The target is an AraC family transcriptional regulator from Streptomyces.

Target sequence: MVDCGLEWDAIVITPLKRGLAALTHLALPIDRGYPVLADYVRQELIVHVRAGTARRCTAQGTRSLTTGSWLLMPTGQRGSLSATWLSTPHPTRPRFVDPGELSDALRHVDQTGAA

Starting antibody Fv, with each chain numbered sequentially (H: marks heavy, L: light, and target residues have no prefix): VH: QVQLQQSGAELVKPGASVKLSCKASGYTSTSNFTYWVKQRPGQGLEWIGEIDLEYLETNFNEKFKSKATLTVDKSSSTAYMQLSSLTSEDSAVYYCTRSVNFKYWGQGTLVTVSA VL: DIQMTQSPASLSVSVGETVTITCRASENIIFMVAWYQQKQGKSPQLLVYATDYLDDGVPSRFSGSGSGTQYSLKINSLQSEDFGSYYCQHYIREHRTFGGGTKLEIK

The predicted pose of the binder on its target:
């Protein structure tokens, strides 16, 4: 369990596949230092954003993790039983998905929908 | 909307090198990789490698690591692939693509290696 | 690297029929599969990403499905413009691999 809101906020997207579609729409290069986790048990995508900015994501089907929130996190660079890094933090460059762009991408993929 | 314009067909002799270009127009500002794909006549698609337009980092399919060199001119939004020590196995159509799901494709460049 | 095994290699069908093409990944690719259509002499075109999200302008007769290591592309009520080659690709990691392709021919 990790206390959120100190170095970053997080956006939790449900269901997992919808979140992956939104990141694909953003043309986000996975495994390039943008912290992203998949929780297969809860079927959620967990996207780190810059601390204090989670409120800028207003899309439905999301929730924000900010100061005082707890999240089940894998330790170090390895995944846990319920969550796995899809994209690990960059060791020296802070790289975060923009929550406003994420919000817009979610609205876009929701309009086109799963077939 | 992104459009990719590739250089024209090449007829070259074995042992020579060729440099192919891929110019993007209408692109937007996000972190963008250009990807390269090979297709021999009547055969399937094969990923060659990628170059990060922002940080100029490259990754290659091991098969092409000594065959292909990727570079970019950021000011003209043009990616280049040089193929060296050409043999008949290198005769193919070569595509450039953009986006992590290869949403945008160039028209392809036919390279023919003939004695 | 993750291998993508695509089947069938070719298929001869009539307009109006329903077609299913499958891809099996050598490890879990977590929905991160794309499908492409390539008509003879043309560049591939994206049809589906993230398993079952249609790219803009793709007809609804195309649909994707799957999870884990098993994924499929389905074409309902085949139209004459649907003949050509189809490829799957995973994009979960840097080293991309394509399925071997499926050539869809008119019967």
């Amino acid at each position: 369990m990790v206390d959120c809101g100190l170095e970053w906020d997080a956006i939790v997207i449900t269901p997992l596949k919808r979140g992956l579609a939104a990141l694909t729409h953003l043309a986000l290069p996975i495994d390039r230092g943008y912290p992203v986790l998949a929780d297969y048990v809860r079927q959620e995508l967990i996207v780190h954003v810059r601390a204090g900015t989670a409120r800028r994501c207003t899309a439905q089907g999301t929730r924000s993790l900010t100061t005082g929130s707890w999240l089940l996190m894998p330790t170090g660079q390895r995944g846990s039983l319920s969550a796995t890094w899809l994209s690990t933090p960059h060791p020296t460059r802070p790289r975060f998905v923009d929550p406003g762009e994420l919000s817009d991408a979610l609205r876009h993929v929701d309009q086109t929908g799963a077939a | 909307q992104v459009q990719l314009q590739q250089s024209g067909a090449e007829l070259v002799k074995p042992g020579a090198s060729v440099k192919l270009s891929c110019k993007a127009s209408g692109y937007t500002s996000t972190s963008n990789f250009t990807y390269w794909v090979k297709q021999r006549p009547g055969q399937g698609l094969e990923w060659i490698g990628e170059i990060d337009l922002e940080y100029l980092e490259t990754n290659f399919n091991e098969k092409f690591k000594s065959k292909a060199t990727l570079t970019v001119d950021k000011s003209s939004s043009t990616a280049y692939m040089q193929l060296s020590s050409l043999t008949s196995e290198d005769s193919a159509v070569y595509y450039c693509t953009r986006s992590v799901n290869f949403k945008y494709w160039g028209q392809g460049t036919l390279v023919t290696v003939s004695a | 690297d993750i291998q993508m095994t695509q089947s069938p290699a070719s298929l001869s069908v009539s307009v109006g029929e329903t077609v299913t093409i499958t891809c099996r990944a050598s490890e879990n690719i977590i929905f991160m599969v794309a499908w492409y259509q390539q008509k003879q002499g043309k560049s591939p075109q994206l049809l589906v990403y993230a398993t079952d999200y249609l790219d803009d302008g793709v007809p609804s007769r195309f649909s994707g499905s799957g999870s884990g290591t098993q994924y499929s592309l389905k074409i309902n009520s085949l139209q004459s413009e649907d003949f050509g080659s189809y490829y799957c690709q995973h994009y979960i990691r840097e080293h991309r691999t394509f399925g071997g392709g499926t050539k869809l021919e008119i019967k």

All structures and outcomes here are computed rather than measured, so real binding may differ.

## Round 1

Is it correct to say that F to E at position H:33 with D to I at L:52 outperforms the starting design?

Result: Incorrect; it is predicted to underperform by far.

In CDR-L2, isoleucine stays against K17 but loses the aspartate's salt bridge to it, along with a backbone hydrogen bond to A115. In CDR-H1, glutamate keeps the ring's contacts with P29 and R32 and pairs with R32's charge, but lies near the negative D31. Both the lost bridge and the repulsion may hurt.

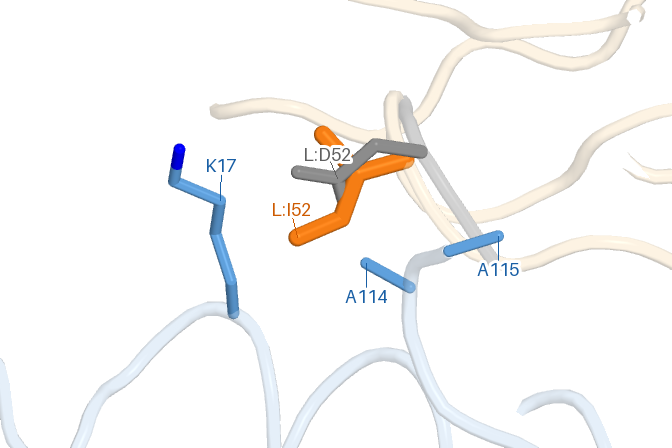
D to I at L:52 beside K17, A114 and A115, with the old side chain gray, the new one orange and target residues blue. In every panel, a dashed line is a polar contact in that particular model; only those that persist from model to model count as bonds in the text.

## Round 2

Are T to R at position L:51 and D to N at L:52 predicted to strengthen or weaken binding?

Result: Predicted to weaken it greatly.

The complex can no longer be modelled reliably, so the new contacts are unknown. Asparagine removes the charge that pairs with K17, while arginine replaces a threonine grazing that lysine. A patch turned from negative to positive plausibly suits K17 poorly.

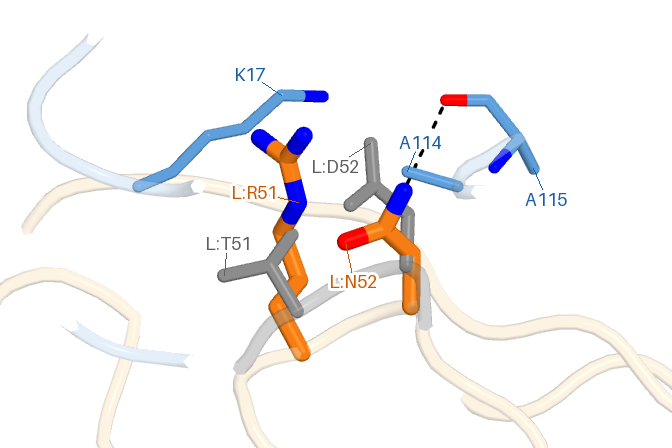
T to R at L:51 and D to N at L:52, with K17, A114 and A115.

## Round 3

Is binding lower or higher after F to I at position H:33, S to Q at H:99 and V to S at H:100?

Result: Predicted to be lower.

In CDR-H3, H:V100 nestles against T24, A27 and L28, a largely nonpolar patch that serine only skims. H:I33 keeps P29 but loses R32. H:Q99 leans more fully on A27, apparently too little to offset the lost packing.

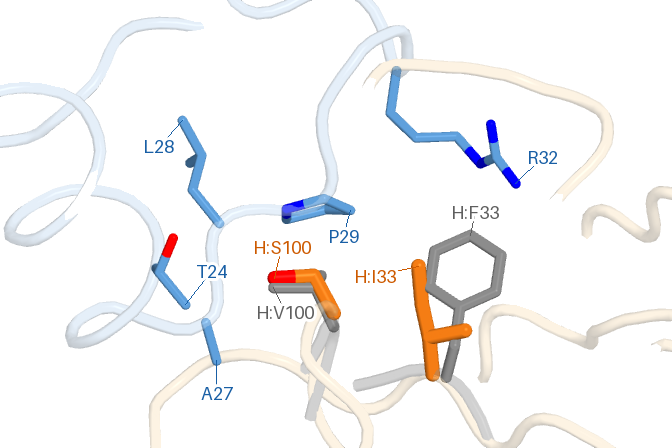
V to S at H:100 and F to I at H:33, with T24, A27, L28, P29 and R32.

## Round 4

Which bin fits N to R at position H:59, I to W at L:30 and D to T at L:56: stronger binder, weaker binder or no change?

Result: Weaker binder, as modelled.

Tryptophan extends the CDR-L1 contact from Y40 to L16 and L86. However, H:R59 brings positive charge against R32, which loses its salt bridge with L:E94, and L:T56 gives up faint contacts with H108 and T112. Repulsion may outweigh the larger hydrophobic surface.

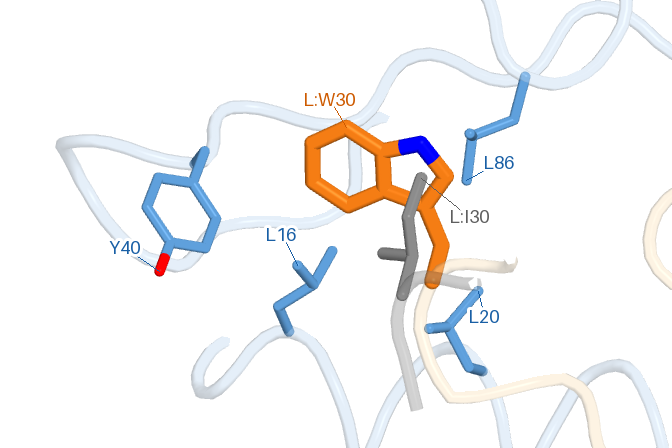
I to W at L:30, with L16, L20, Y40 and L86.

## Round 5

Does the variant with E to L at position H:57, S to L at H:99 and F to I at L:31 outperform the best design so far?

Result: No; it is predicted to fall far short.

L:I31 touches K17 and L20 as the phenylalanine did, but nearby L:M32 slips off L20 and L:D52 packs less closely with K17. H:L99 meets A27, while H:L57 removes an acid near R93, and the L:E94 bridge to R32 disappears. The cost may be spread across these sites.

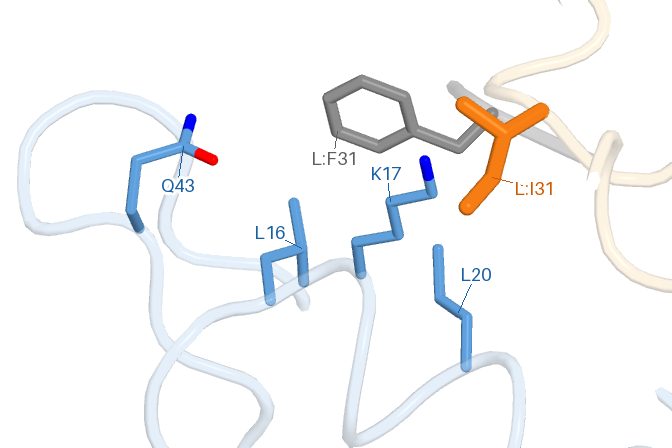
F to I at L:31, with L16, K17, L20 and Q43.

## Round 6

Do T to R at position H:28 and M to L at L:32 strengthen or weaken binding?

Result: They are predicted to strengthen it, and both carry forward.

Leucine in CDR-L1 keeps methionine's contact with L20 but lets go of the target's I30. Being less flexible, it may suit this hydrophobic spot on the helix. H:28 has no lasting target contact before or after, while H:D52 gains a salt bridge to R95. Neither substitution can be credited alone.

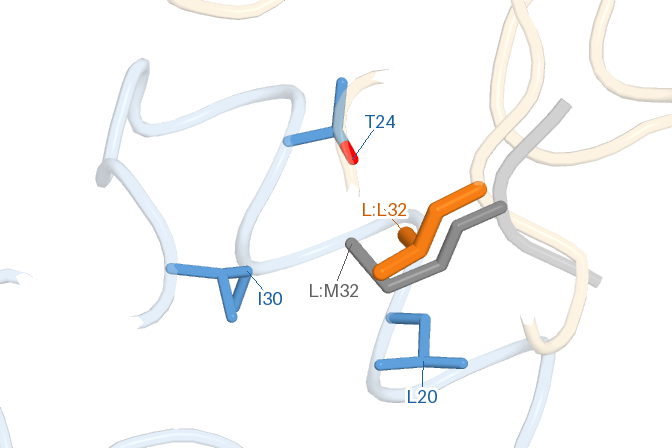
M to L at L:32, with target residues L20, T24 and I30.

## Round 7

Is binding lower or higher after S to T at position H:31 and S to L at H:99?

Result: Lower, according to the prediction.

H:S31 hydrogen-bonds to the backbone of A27 and touches A27 and P29. Threonine also has a hydroxyl, yet retains only the packing with A27, perhaps because its methyl group alters the fit. H:L99 presses on A27 too, so this loop may offer little room for bulk.

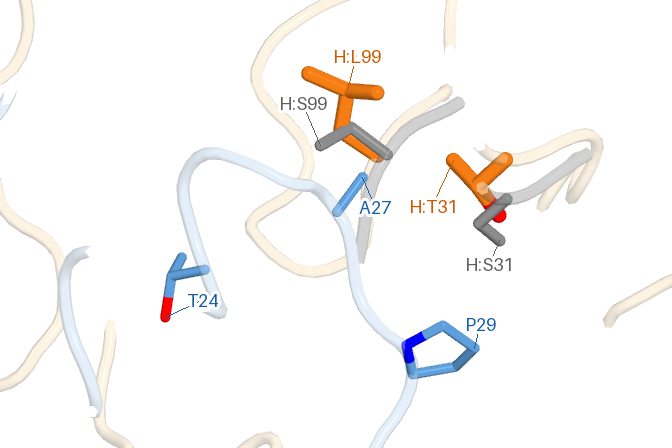
S to T at H:31 and S to L at H:99, with T24, A27 and P29.

## Round 8

Do S to V at position H:31, Y to Q at H:55 and Y to S at L:53 give a stronger binder, a weaker binder or no change?

Result: A much weaker predicted binder.

L:Y53 spreads its ring across K17, A21, V109 and G113, whereas serine merely brushes A21. H:V31 reaches L28 and Y34 but cannot hydrogen-bond to A27. H:Q55 stays against R93 and R95, adding a hydrogen bond to R93. The missing light-chain ring is a likely contributor.

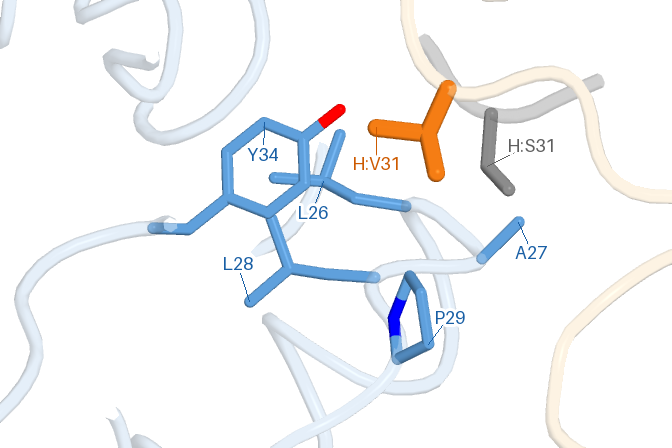
S to V at H:31, with L26, A27, L28, P29 and Y34.

## Round 9

Is it correct that Y to M at position L:49 with D to L at L:52 beats the best design so far?

Result: Incorrect; it is predicted to do far worse.

No trustworthy binding arrangement emerges. The framework residue L:Y49 had rested on A21 and T24, and leucine cannot replace the salt bridge from L:D52 to K17. Losing both may unseat the light chain from this helix.

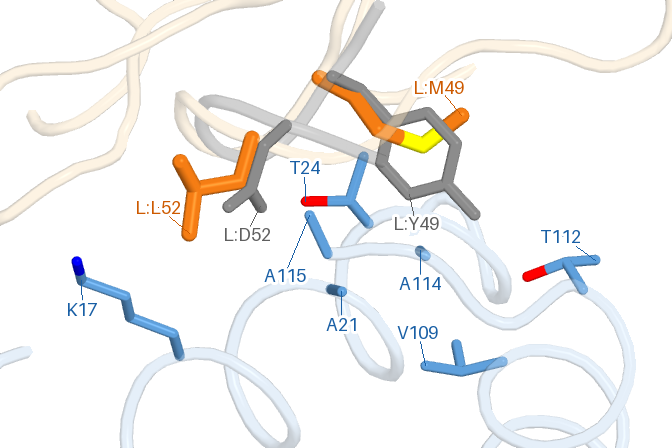
Y to M at L:49 and D to L at L:52, with K17, A21, T24 and V109.

## Round 10

Are E to A at position H:57, Y to Q at L:53 and E to H at L:94 expected to strengthen or weaken binding?

Result: Expected to weaken it.

In the best design so far, H:E57 of CDR-H2 forms salt bridges with R93 and R95, which alanine abandons. Glutamine at L:53 keeps only A21 from the tyrosine's broad footprint. L:H94 settles closer against R32 and H:E54 pairs with R95, but these gains seem insufficient.

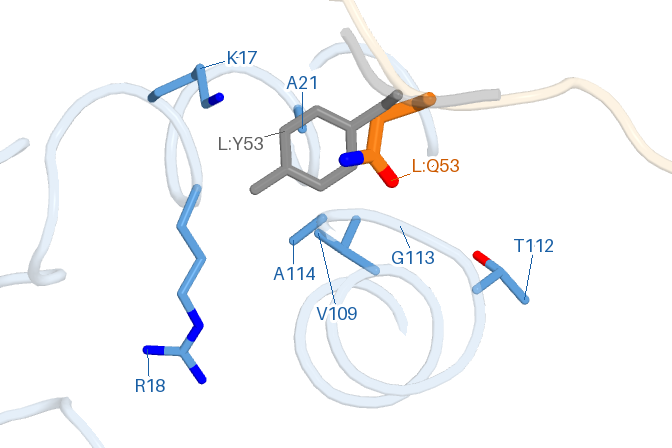
Y to Q at L:53, with K17, A21, V109 and G113.

## Round 11

Is binding lower or higher with E to W at position H:50, E to Q at H:57 and Y to H at L:91?

Result: Much lower in the model.

H:W50 trades a salt bridge with R32 for packing, and H:Q57 trades its bridges for hydrogen bonds to R32 and R95. In CDR-L3, the shorter histidine still touches T24 but loses tyrosine's hydrogen bond. H:V100 also leaves T24, so a looser hold there may matter alongside the missing charges.

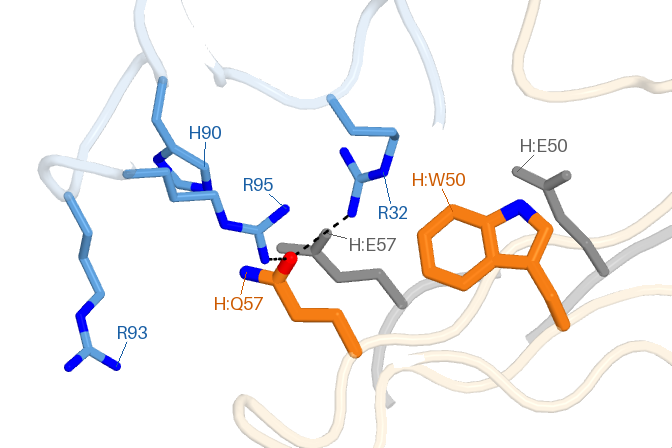
E to Q at H:57 and E to W at H:50, with R32, H90, R93 and R95.

## Round 12

Where do S to G at position H:29, A to E at L:50 and L to T at L:54 belong: stronger binder, weaker binder or no change?

Result: Weaker binder, by a wide predicted margin.

L:A50 fits against A21. Glutamate adds hydrogen bonds involving K17 and A21 and reaches L20, but L:F31, L:Y49 and L:D52 each lose packing on that helix, suggesting crowding. H:G29 and L:T54 shed only marginal contacts.

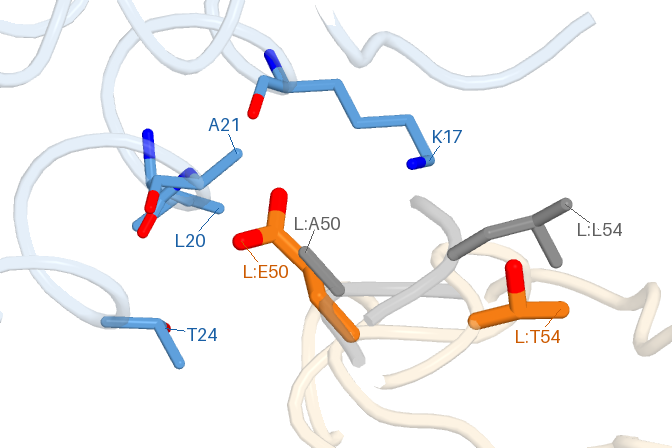
A to E at L:50 and L to T at L:54, with K17, L20, A21 and T24.

## Round 13

Does the variant with S to G at position H:99, N to A at H:101 and E to V at L:94 outperform the best design so far?

Result: Yes; it is predicted to do better, and all three carry forward.

L:E94 by now only grazes R32, whereas valine sits against it; an arginine's long side chain offers packing surface as well as charge. H:G99 and H:A101 ease away from T24, and L:Y49 gains V109. A trimmer CDR-H3 may let the surfaces settle together, though the individual effects are unresolved.

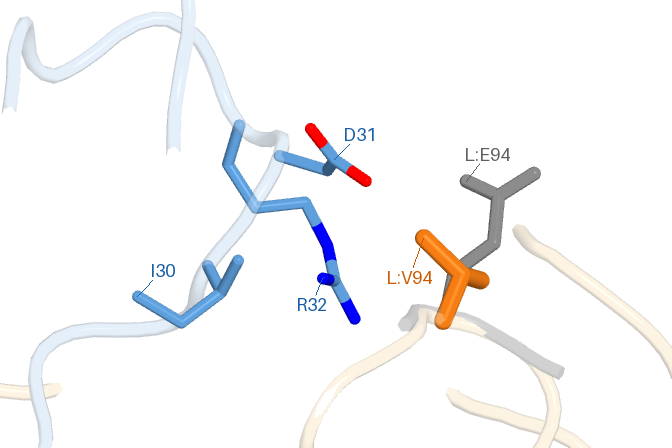
E to V at L:94, with target residues I30, D31 and R32.

## Round 14

Are E to K at position H:50 and E to Q at H:57 predicted to strengthen or weaken binding?

Result: Neither; predicted binding stays about the same, and the glutamates remain.

The salt bridges from H:50 to R32 and H:57 to R95 vanish. Instead, H:K50 pairs with D31, H:D52 takes over R32, and H:Y55 hydrogen-bonds to R95. This mixed-charge surface seems to accept alternative partners.

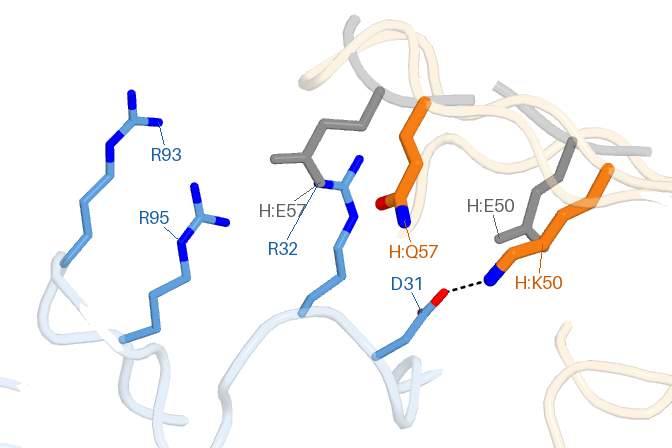
E to Q at H:57 and E to K at H:50, with D31, R32, R93 and R95.

## Round 15

Is binding lower or higher after S to D at position H:31, Y to F at L:49 and Y to S at L:53?

Result: It is computed to be lower.

L:F49 holds A21 and T24 but loses V109. L:S53 also gives up V109, along with G113 and most of its contact with A21. H:D31 moves closer to A27, which has no charge to complement it. Uncovering the hydrophobic V109 is a plausible cost.

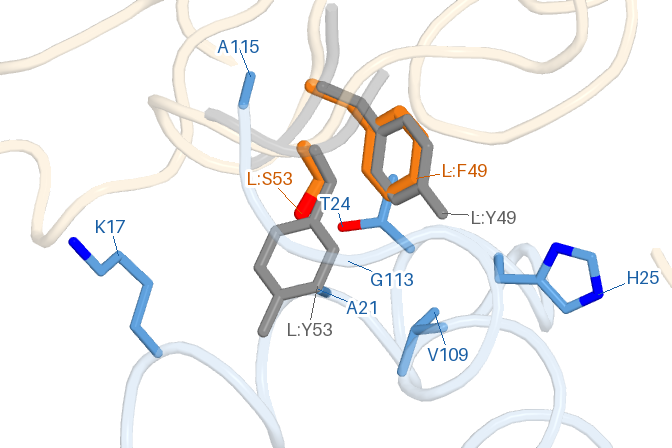
Y to F at L:49 and Y to S at L:53, with A21, T24, V109 and G113.

## Round 16

Which bin suits Y to L at position H:35, Y to R at L:91 and V to I at L:94: stronger binder, weaker binder or no change?

Result: A far weaker binder is predicted.

L:R91 stays by T24 without the hydrogen bond, H:L35 loses a slight touch on P29, and L:I94 swaps packing for a backbone hydrogen bond with R32. CDR-H3 shifts, taking H:V100 from T24, A27 and P29 toward H25. The tyrosines may help hold that loop in place.

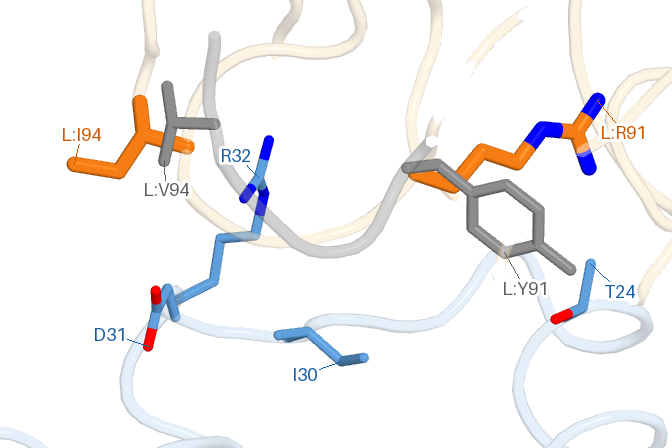
V to I at L:94 and Y to R at L:91, with T24, D31 and R32.

## Round 17

Is it correct that G to R at position H:99, V to A at H:100 and L to T at L:54 improve on the best design so far?

Result: Incorrect; the variant is predicted to underperform.

H:V100 spans T24, A27, L28 and P29, but alanine reaches only A27. H:R99 adds contact with A27 and a hydrogen bond to the H25 backbone, while L:54 still just skims T112. As in round 3, shrinking the valine probably sacrifices useful packing.

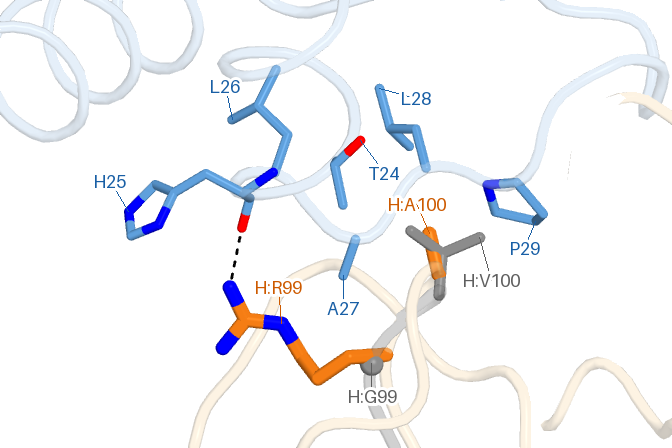
V to A at H:100 and G to R at H:99, with T24, H25, A27, L28 and P29.

## Round 18

Do F to Y at position H:33, F to Y at L:31 and V to I at L:94 strengthen or weaken binding?

Result: Neither; predicted binding is essentially unchanged, and none is kept.

These conservative substitutions preserve their contacts: H:33 with P29 and R32, L:31 with K17 and L20, and L:94 with R32. Isoleucine's acceptance here suggests that round 16 suffers mainly from its other substitutions.

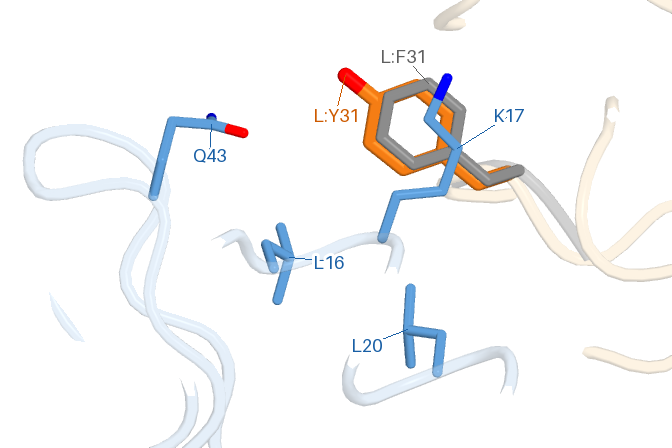
F to Y at L:31, with L16, K17, L20 and Q43.

## What this target wants

The best design overall comes from round 13 and is predicted to bind better than the start, with a confidently modelled interface. It carries H:R28, H:G99, H:A101, L:L32 and L:V94.

Final sequences: VH: QVQLQQSGAELVKPGASVKLSCKASGYRSTSNFTYWVKQRPGQGLEWIGEIDLEYLETNFNEKFKSKATLTVDKSSSTAYMQLSSLTSEDSAVYYCTRGVAFKYWGQGTLVTVSA VL: DIQMTQSPASLSVSVGETVTITCRASENIIFLVAWYQQKQGKSPQLLVYATDYLDDGVPSRFSGSGSGTQYSLKINSLQSEDFGSYYCQHYIRVHRTFGGGTKLEIK

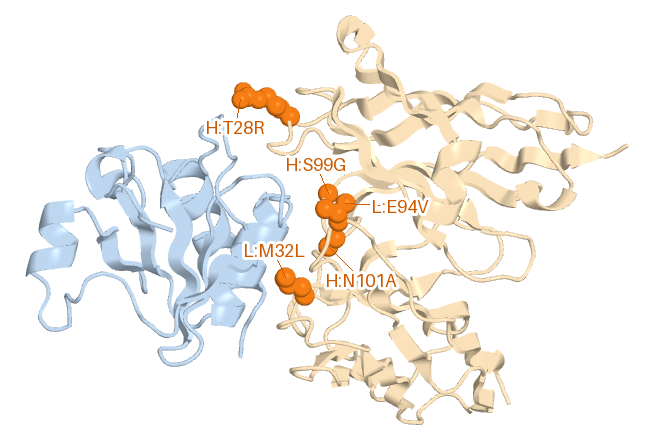
The whole final complex, with the target pale blue, the binder pale orange and side chains that differ from the start as orange spheres.

Although substitutions always came in groups, the predictions favor a recognizable surface. Along the K17 to T24 helix, they favor aspartate at L:52 for K17, an aromatic ring at L:31 and leucine at L:32 for L20, and a small residue at L:50 against A21. Tyrosines at L:49 and L:53 cover A21 and V109, and tyrosine at L:91 hydrogen-bonds to T24.

Around A27 to P29, they favor valine at H:100, small residues at H:31, H:99 and H:101, and an aromatic ring at H:33. R32 accepts valine or isoleucine at L:94. Glutamates at H:50 and H:57 pair with R32 and R95, though these bridges appear replaceable when other partners step in.

The predictions argue against removing the L:52 charge, replacing those light-chain tyrosines, shrinking H:100, crowding L:50 or H:99, or placing like charges together without a compensating partner. Extra contacts at one position often come with losses at its neighbors.